# Side-chain swaps in a nanobody against a barstar domain protein

The target was a barstar (barnase inhibitor) domain-containing protein from Pseudomonadales.

Target sequence: MDTIVIDCQNVRDESDFWQLYVDIVRPEGAEFFGRNVSAFWDAISGGGPGWPGDVKLLFVHAETLSSINSGHLLRRLQEIQLHSQRLRVELGKDT

Starting nanobody, numbered sequentially rather than by antibody convention: QVQLAESGGGLVQPGGSLRLSCSASGGSGGFGRMGWYRQAPGKQRELVASIIMLFDGETNYADSVKGRFTISRDNVEKRVYLEMNNLKPEDTAVYYCNALRDRKDYWGQGTQVTVSS

The predicted pose of the binder on its target:
Amino acid sequence: MDTIVIDCQNVRDESDFWQLYVDIVRPEGAEFFGRNVSAFWDAISGGGPGWPGDVKLLFVHAETLSSINSGHLLRRLQEIQLHSQRLRVELGKDT
Amino acid sequence: QVQLAESGGGLVQPGGSLRLSCSASGGSGGFGRMGWYRQAPGKQRELVASIIMLFDGETNYADSVKGRFTISRDNVEKRVYLEMNNLKPEDTAVYYCNALRDRKDYWGQGTQVTVSS
């Protein structure tokens, strides 16, 4: 199973995050993808609009997401990580 | 191995209520969506209700059951419930629990619901 690396370094808001996902992953049904965490969970766990294919998703530099929606986006991705073997979230150094 | 177990079916009069329960066991990882389908004799299986198993639990209902049926979940115990109110003869069917993971559907063996005067 291939891994797609999604670099969050330049993400400034949630709209940027979902556009980055679409641009990098080129998921199935992208034009019908709801661009929110519930739609994303539905896509990667069950299939449907936003399905990434049989791949693992690795989000790197994800600490940049901590300022988006008061950290809710990052927390939601970390929740998905606990329930899925398809998604991993890597934070930068915490020095 | 994933296994789904339904309970709560039975015979009820029109206007009555039933509560179906489904529990999931086996396998690793969570399900993306769980729900209920039903199949009457000679008809195709149809969606009744579904719920996303993470976050705010977005629900989807068939038009024929909206306002009468309610789906709910227990994320910790991997269970879903279908509360059926104001039951009608056309709700008579075998109700199947469904769970979806990695584009694969898992099905229970079904529970009979009969609405008869």
């Amino acid at each position: 199973m291939d891994t797609i690396v999604i670099d969050c370094q330049n993400v400034r808001d949630e709209s940027d995050f979902w556009q980055l996902y679409v641009d990098i992953v080129r998921p199935e049904g992208a034009e019908f993808f709801g661009r929110n965490v519930s739609a994303f969970w539905d896509a990667i766990s069950g299939g449907g609009p936003g399905w990434p294919g049989d791949v693992k998703l690795l989000f790197v530099h994800a600490e940049t997401l901590s300022s988006i929606n008061s950290g809710h986006l990052l927390r939601r991705l970390q929740e998905i990580q606990l329930h899925s073997q398809r998604l991993r979230v890597e934070l930068g150094k915490d020095t | 191995q994933v296994q789904l177990a339904e309970s709560g079916g039975g015979l009820v009069q029109p206007g009555g209520s039933l509560r179906l329960s489904c529990s999931a066991s086996g396998g690793s990882g969570g399900f993306g969506r769980m729900g209920w389908y039903r199949q009457a004799p000679g008809k195709q299986r149809e969606l009744v209700a579904s719920i996303i198993m993470l976050f705010d639990g977005e629900t989807n209902y068939a038009d024929s059951v909206k306002g009468r049926f309610t789906i709910s979940r227990d994320n910790v115990e991997k269970r879903v419930y279908l509360e059926m109110n104001n039951l009608k003869p056309e709700d008579t069917a075998v109700y199947y629990c469904n769970a979806l993971r990695d584009r694969k559907d898992y099905w229970g063996q079904g529970t009979q619901v009969t609405v008869s005067s």

All structures and binding outcomes below are predictions from modeled complexes, not measurements.

## Arginine 33 to tyrosine

Arg33, in the binder's CDR1 loop, formed a salt bridge with target Asp42. Swapping it for tyrosine was predicted to reduce affinity, so the starting design remained the parent. The variant could not be placed reliably on the target, possibly because a neutral ring cannot replace the charge pairing.

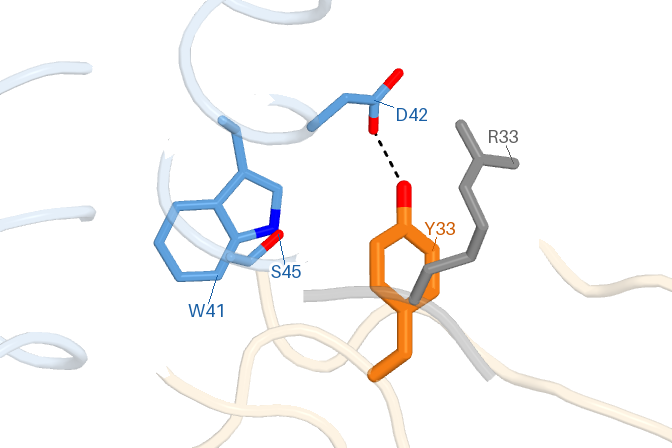
Arginine 33 to tyrosine near target Trp41, Asp42 and Ser45, with the old side chain gray, the new one orange and target residues blue. Only one of the repeated predictions is pictured each time, with dashes for its possible hydrogen bonds; some don't hold up in repeat predictions, and the text doesn't count them.

## Phenylalanine 55 to arginine

Binder Phe55, in CDR2, lay against the target's helical residues Val37, Trp41, Arg76, Glu79 and Ile80. With arginine here, predicted affinity fell, and the parent was kept. No dependable binding arrangement emerged. A flexible, charged chain probably suited this largely nonpolar patch less well than a compact ring.

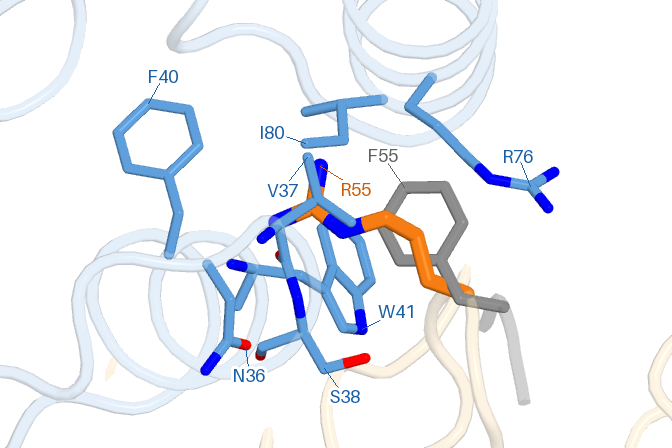
Phenylalanine 55 to arginine, laid onto the parent's pose near target Val37, Trp41, Arg76 and Ile80.

## Phenylalanine 31 to tryptophan and aspartate 102 to tyrosine

Binder Phe31, in CDR1, grazed target Trp41. Asp102, in CDR3, made a backbone hydrogen bond with target Ser45 and a salt bridge with Arg86. Modeled binding improved greatly, and this double variant became the parent.

Trp31 still only grazed the target. Tyr102 kept the backbone bond and packed against Ser45, Trp51 and Arg86. Elsewhere, binder Ile52 gained contact with target Ser38 and Trp41, and binder Asp56 paired with target Arg76. The ring's broader packing may have outweighed the lost salt bridge, but neither swap was tested alone.

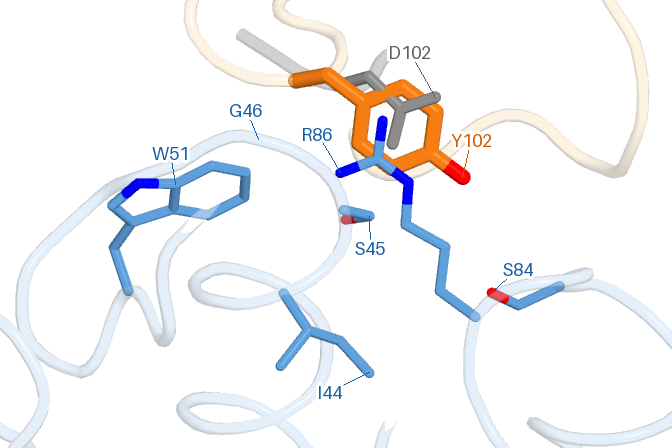
Aspartate 102 to tyrosine near target Ser45, Trp51 and Arg86.

## Glycine 32 to aspartate and arginine 103 to leucine

Binder Gly32, in CDR1, brushed target Trp41 and Ser45. Arg103, in CDR3, formed a salt bridge with target Glu28, bonded backbone to backbone with Gly46, and rested on Gly47 and Trp51. The computed verdict was a greatly impaired binder, and both swaps were dropped. The model found no convincing pose. Losing the Glu28 pairing was a plausible cause, although this variant could not separate the two swaps.

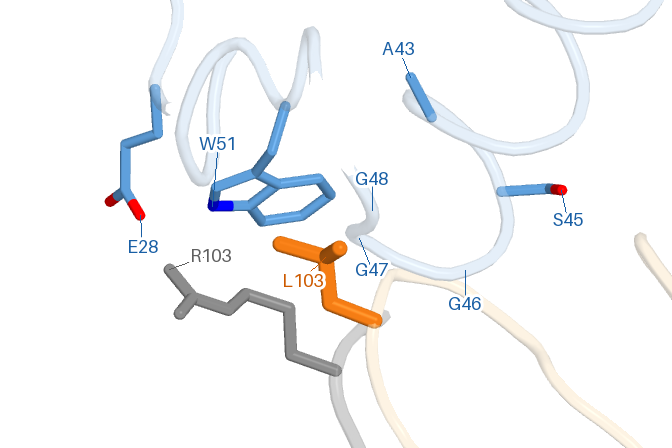
Arginine 103 to leucine, laid onto the parent's pose near target Glu28, Gly46, Gly47 and Trp51.

## Arginine 101 to tyrosine

Binder Arg101, in CDR3, made only glancing contact with target Ser45 and Gly46. The swap was predicted to reduce affinity and was not kept. Tyrosine touched the same residues just as lightly, so the contacts did not explain the loss.

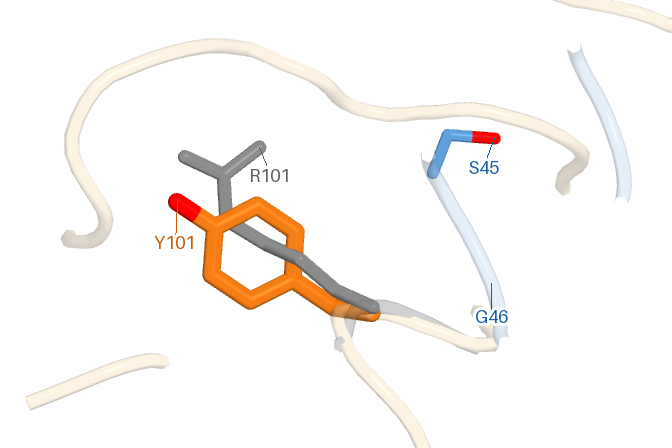
Arginine 101 to tyrosine near target Ser45 and Gly46.

## Glycine 29 to serine and tyrosine 102 to valine

Binder Gly29, in CDR1, skimmed target His83, while Tyr102 lay against target Ser45, Trp51 and Arg86. With both swaps, predicted affinity fell steeply, and the parent stood. The variant's placement was uncertain. Valine was probably too short to cover the ring's footprint, though Ser29 may also have contributed.

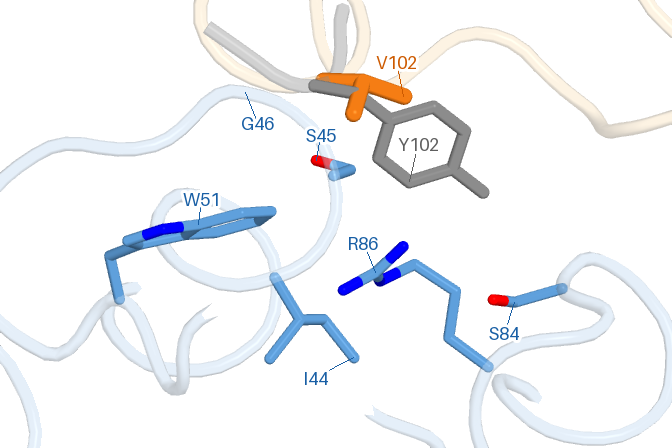
Tyrosine 102 to valine near target Ser45, Trp51 and Arg86.

## Leucine 54 to alanine

Binder Leu54, in CDR2, nestled against target Trp41, Glu79, Ile80 and His83. Modeled binding was severely impaired in the alanine variant, which was discarded. No reliable complex emerged. Trimming leucine to a methyl group likely removed much of the hydrophobic packing against these helices.

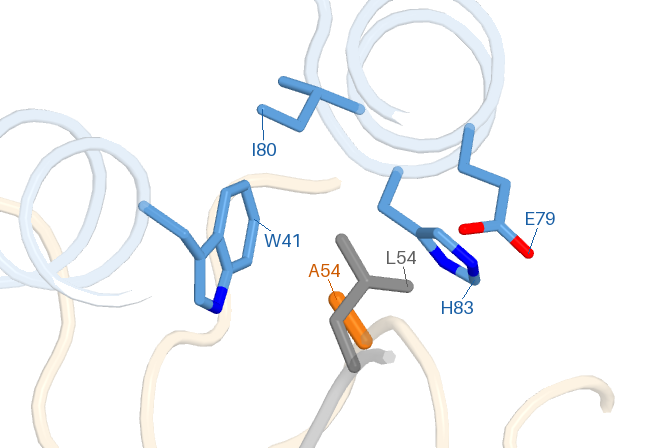
Leucine 54 to alanine near target Trp41, Glu79, Ile80 and His83.

## Glycine 29 to tyrosine

Binder Gly29 lay just within reach of target His83. The tyrosine variant was judged a roughly equivalent binder by prediction and was not adopted. Its ring packed against target His83, Ser84 and Gln85, and binder Arg103 gained a hydrogen bond to the backbone of target Gly47. However, binder Ile52 lost contact with target Trp41, and binder Glu58 lost a hydrogen bond to target Ser38. Gains and losses may have canceled.

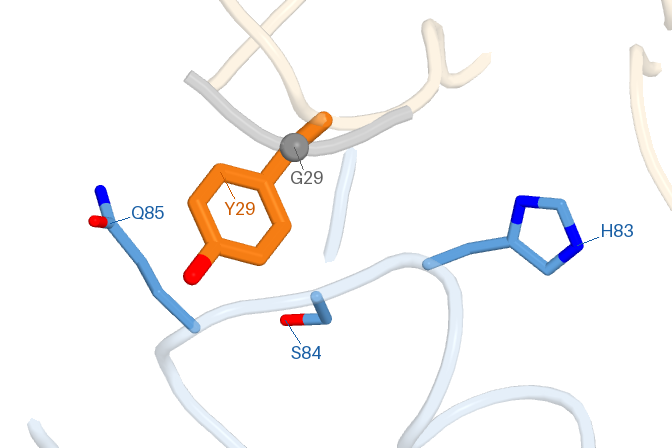
Glycine 29 to tyrosine near target His83, Ser84 and Gln85.

## Aspartate 56 to glutamate

Binder Asp56, in CDR2, formed a salt bridge with target Arg76. Lengthening it was predicted to be about neutral for affinity, and the parent stayed. Glutamate preserved the bridge, although binder Ile52 lost its packing on target Trp41. Either acid could apparently reach the flexible arginine.

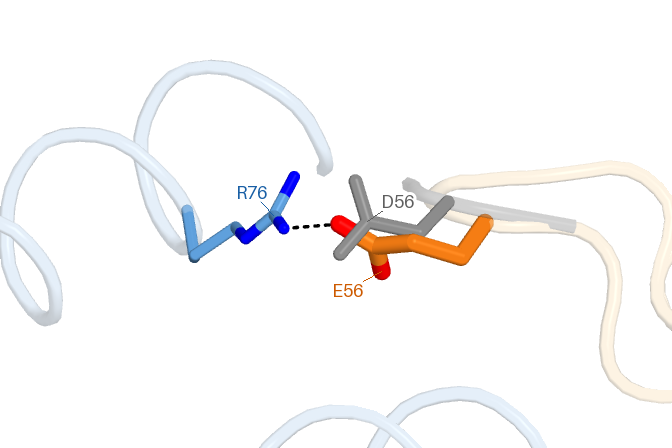
Aspartate 56 to glutamate near target Arg76.

## Glycine 29 to glutamine and glycine 30 to serine

In CDR1, binder Gly29 brushed target His83, and Gly30 shared a backbone hydrogen bond with it. With both swaps, predicted affinity stayed about level, and neither was kept. Gln29 grazed target Gln85, while Ser30 packed against His83 and hydrogen bonded to it. One bond to the histidine had replaced another, perhaps for little net gain.

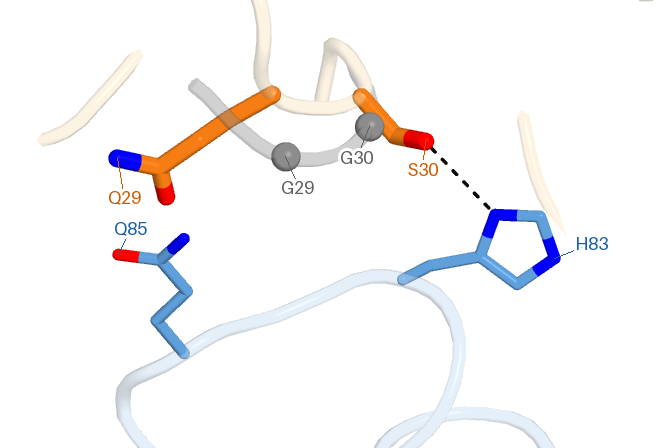
Glycine 29 to glutamine and glycine 30 to serine near target His83 and Gln85.

## Aspartate 56 to glutamate and arginine 103 to aspartate

Binder Asp56 and Arg103 formed salt bridges with target Arg76 and Glu28, respectively. Modeled binding was badly impaired in this variant, so the parent remained. No trustworthy pose was found. Since Glu56 alone had been tolerated, the likelier culprit was Asp103, which would bring a negative charge toward target Glu28.

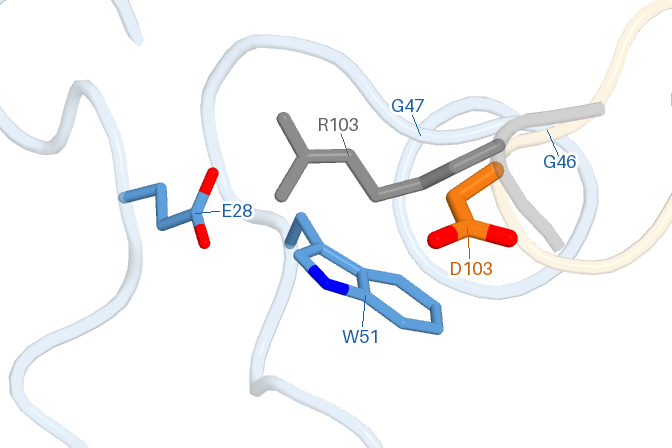
Arginine 103 to aspartate near target Glu28, Gly46, Gly47 and Trp51.

## Glycine 29 to tyrosine and arginine 103 to serine

Binder Gly29 scarcely met target His83, whereas Arg103 paired with target Glu28 and lay on Gly47 and Trp51. The predicted verdict was a much weaker binder, and the variant was set aside. Its position on the target was unresolved. Tyr29 alone had been about neutral, which pointed to Ser103, a residue with neither arginine's charge nor its reach.

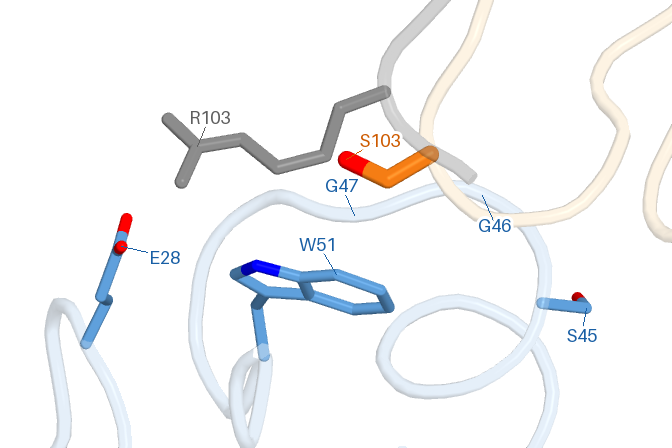
Arginine 103 to serine near target Glu28, Gly46, Gly47 and Trp51.

## Tyrosine 102 to glutamate

The ring of binder Tyr102 rested on target Ser45, Trp51 and Arg86. This swap was predicted to reduce affinity sharply and was not retained. The model gave no dependable complex, even though glutamate might have paired with Arg86. Together with the aspartate and valine designs, this suggested that the site favored aromatic packing over charge pairing.

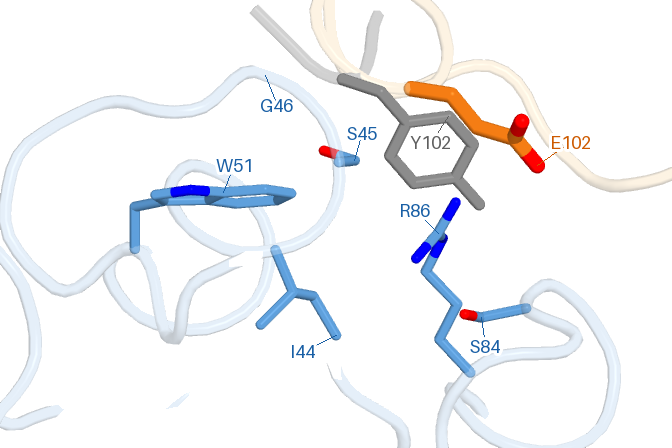
Tyrosine 102 to glutamate near target Ser45, Trp51 and Arg86.

## Arginine 103 to glutamate

Binder Arg103 reached across target Gly47 and Trp51 and paired with Glu28. With glutamate as the only swap, predicted affinity dropped heavily, and the parent held. Again the pose was uncertain. Every replacement here had removed the positive charge, and this single swap strengthened the inference that the arginine anchored CDR3.

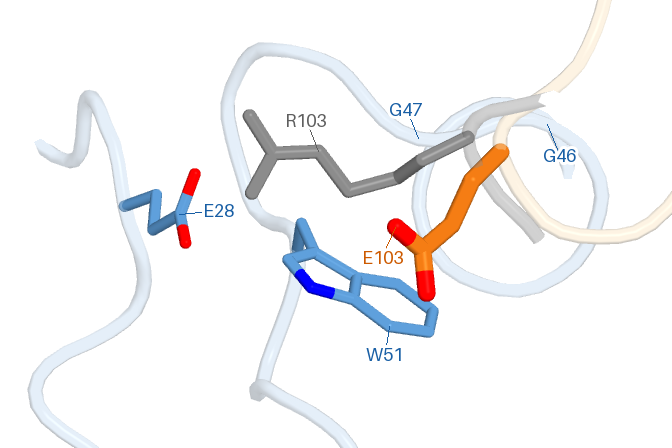
Arginine 103 to glutamate near target Glu28, Gly46, Gly47 and Trp51.

## Isoleucine 52 to glutamine

Binder Ile52, in CDR2, packed against target Ser38 and Trp41. Modeled binding improved in the glutamine variant, which became the parent. Gln52 still lay against Trp41 and added hydrogen bonds to target Ser38, including its backbone, and Asp42. An amide apparently suited these polar groups better than a hydrocarbon did, even though binder Glu58 now sat near the like-charged Asp42.

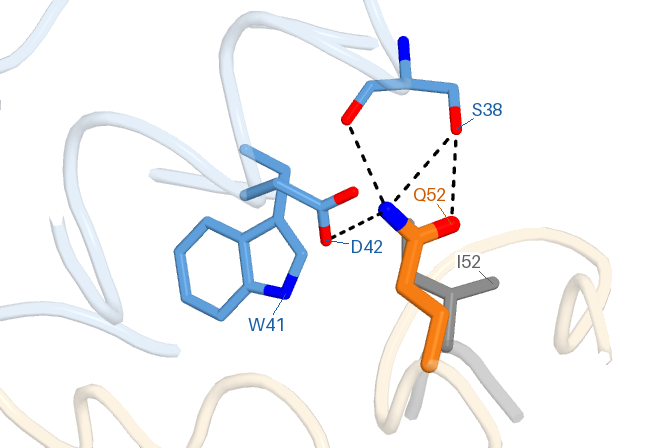
Isoleucine 52 to glutamine near target Ser38, Trp41 and Asp42.

## Glycine 32 to aspartate

Binder Gly32 touched target Trp41 and Ser45 only lightly. The aspartate variant was predicted to be an improved binder and became the parent. Asp32 packed against target Asp42, Ser45 and Gly46 and hydrogen bonded to Ser45. Binder Tyr102 gained a hydrogen bond to target Ser84, while binder Asp56 lost its bridge to target Arg76.

The added contacts seemingly outweighed that loss and the like charge of Asp42. The earlier setback with Asp32 thus probably came from Leu103, although that variant also lacked Gln52.

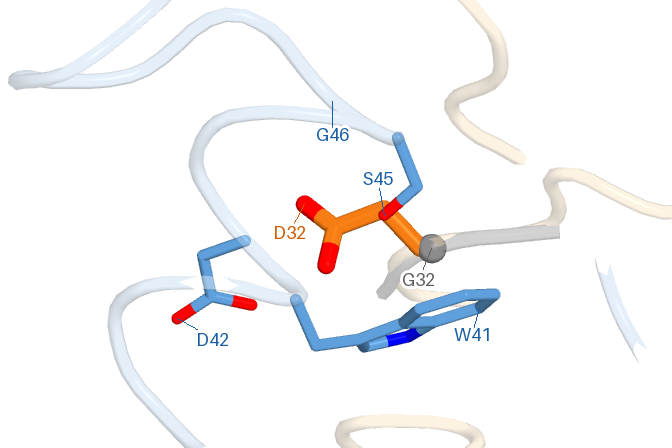
Glycine 32 to aspartate near target Trp41, Asp42, Ser45 and Gly46.

## Phenylalanine 55 to tryptophan

Binder Phe55 sat against target Val37, Trp41, Arg76, Glu79 and Ile80. The swap was predicted to reduce affinity greatly, and the parent was kept. No credible pose emerged. Since arginine had also fared worse, the site appeared to select for phenylalanine's size and shape as well as its nonpolar character.

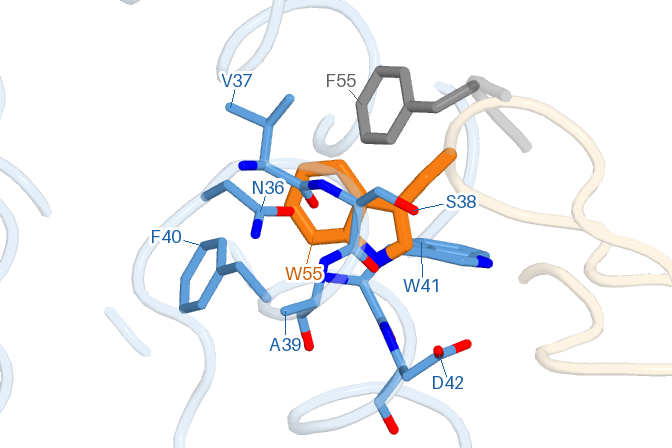
Phenylalanine 55 to tryptophan, laid onto the parent's pose near target Val37, Ser38 and Trp41.

## The resulting design

The best design carried four swaps: phenylalanine 31 to tryptophan, glycine 32 to aspartate, isoleucine 52 to glutamine and aspartate 102 to tyrosine. Its interface was modeled with confidence, and its predicted binding was far better than that of the starting design.

Final sequence: QVQLAESGGGLVQPGGSLRLSCSASGGSGGWDRMGWYRQAPGKQRELVASIQMLFDGETNYADSVKGRFTISRDNVEKRVYLEMNNLKPEDTAVYYCNALRYRKDYWGQGTQVTVSS

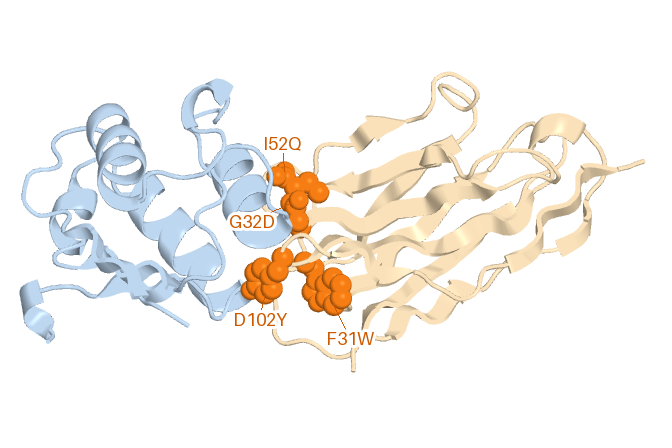
The final complex, with the target pale blue, the binder pale orange and side chains that differ from the start as orange spheres.

## What the predictions favored for this target

The predictions favored binder Leu54 and Phe55 on the helical patch around target Trp41 and Ile80, with no shrinking at 54 and no added bulk or charge at 55. In CDR3, they favored an aromatic ring at 102 against target Trp51 and Arg86, and arginine at 103 to pair with target Glu28. Around target Ser38, Asp42 and Ser45, they favored the positive charge of binder Arg33 and hydrogen bonds from Gln52 and Asp32.

Binder positions 29, 30 and 56 accepted some swaps without predicted gain. The swaps to avoid were acids or valine at 102, loss of the positive charge at 103, and tyrosine in place of Arg33 or Arg101.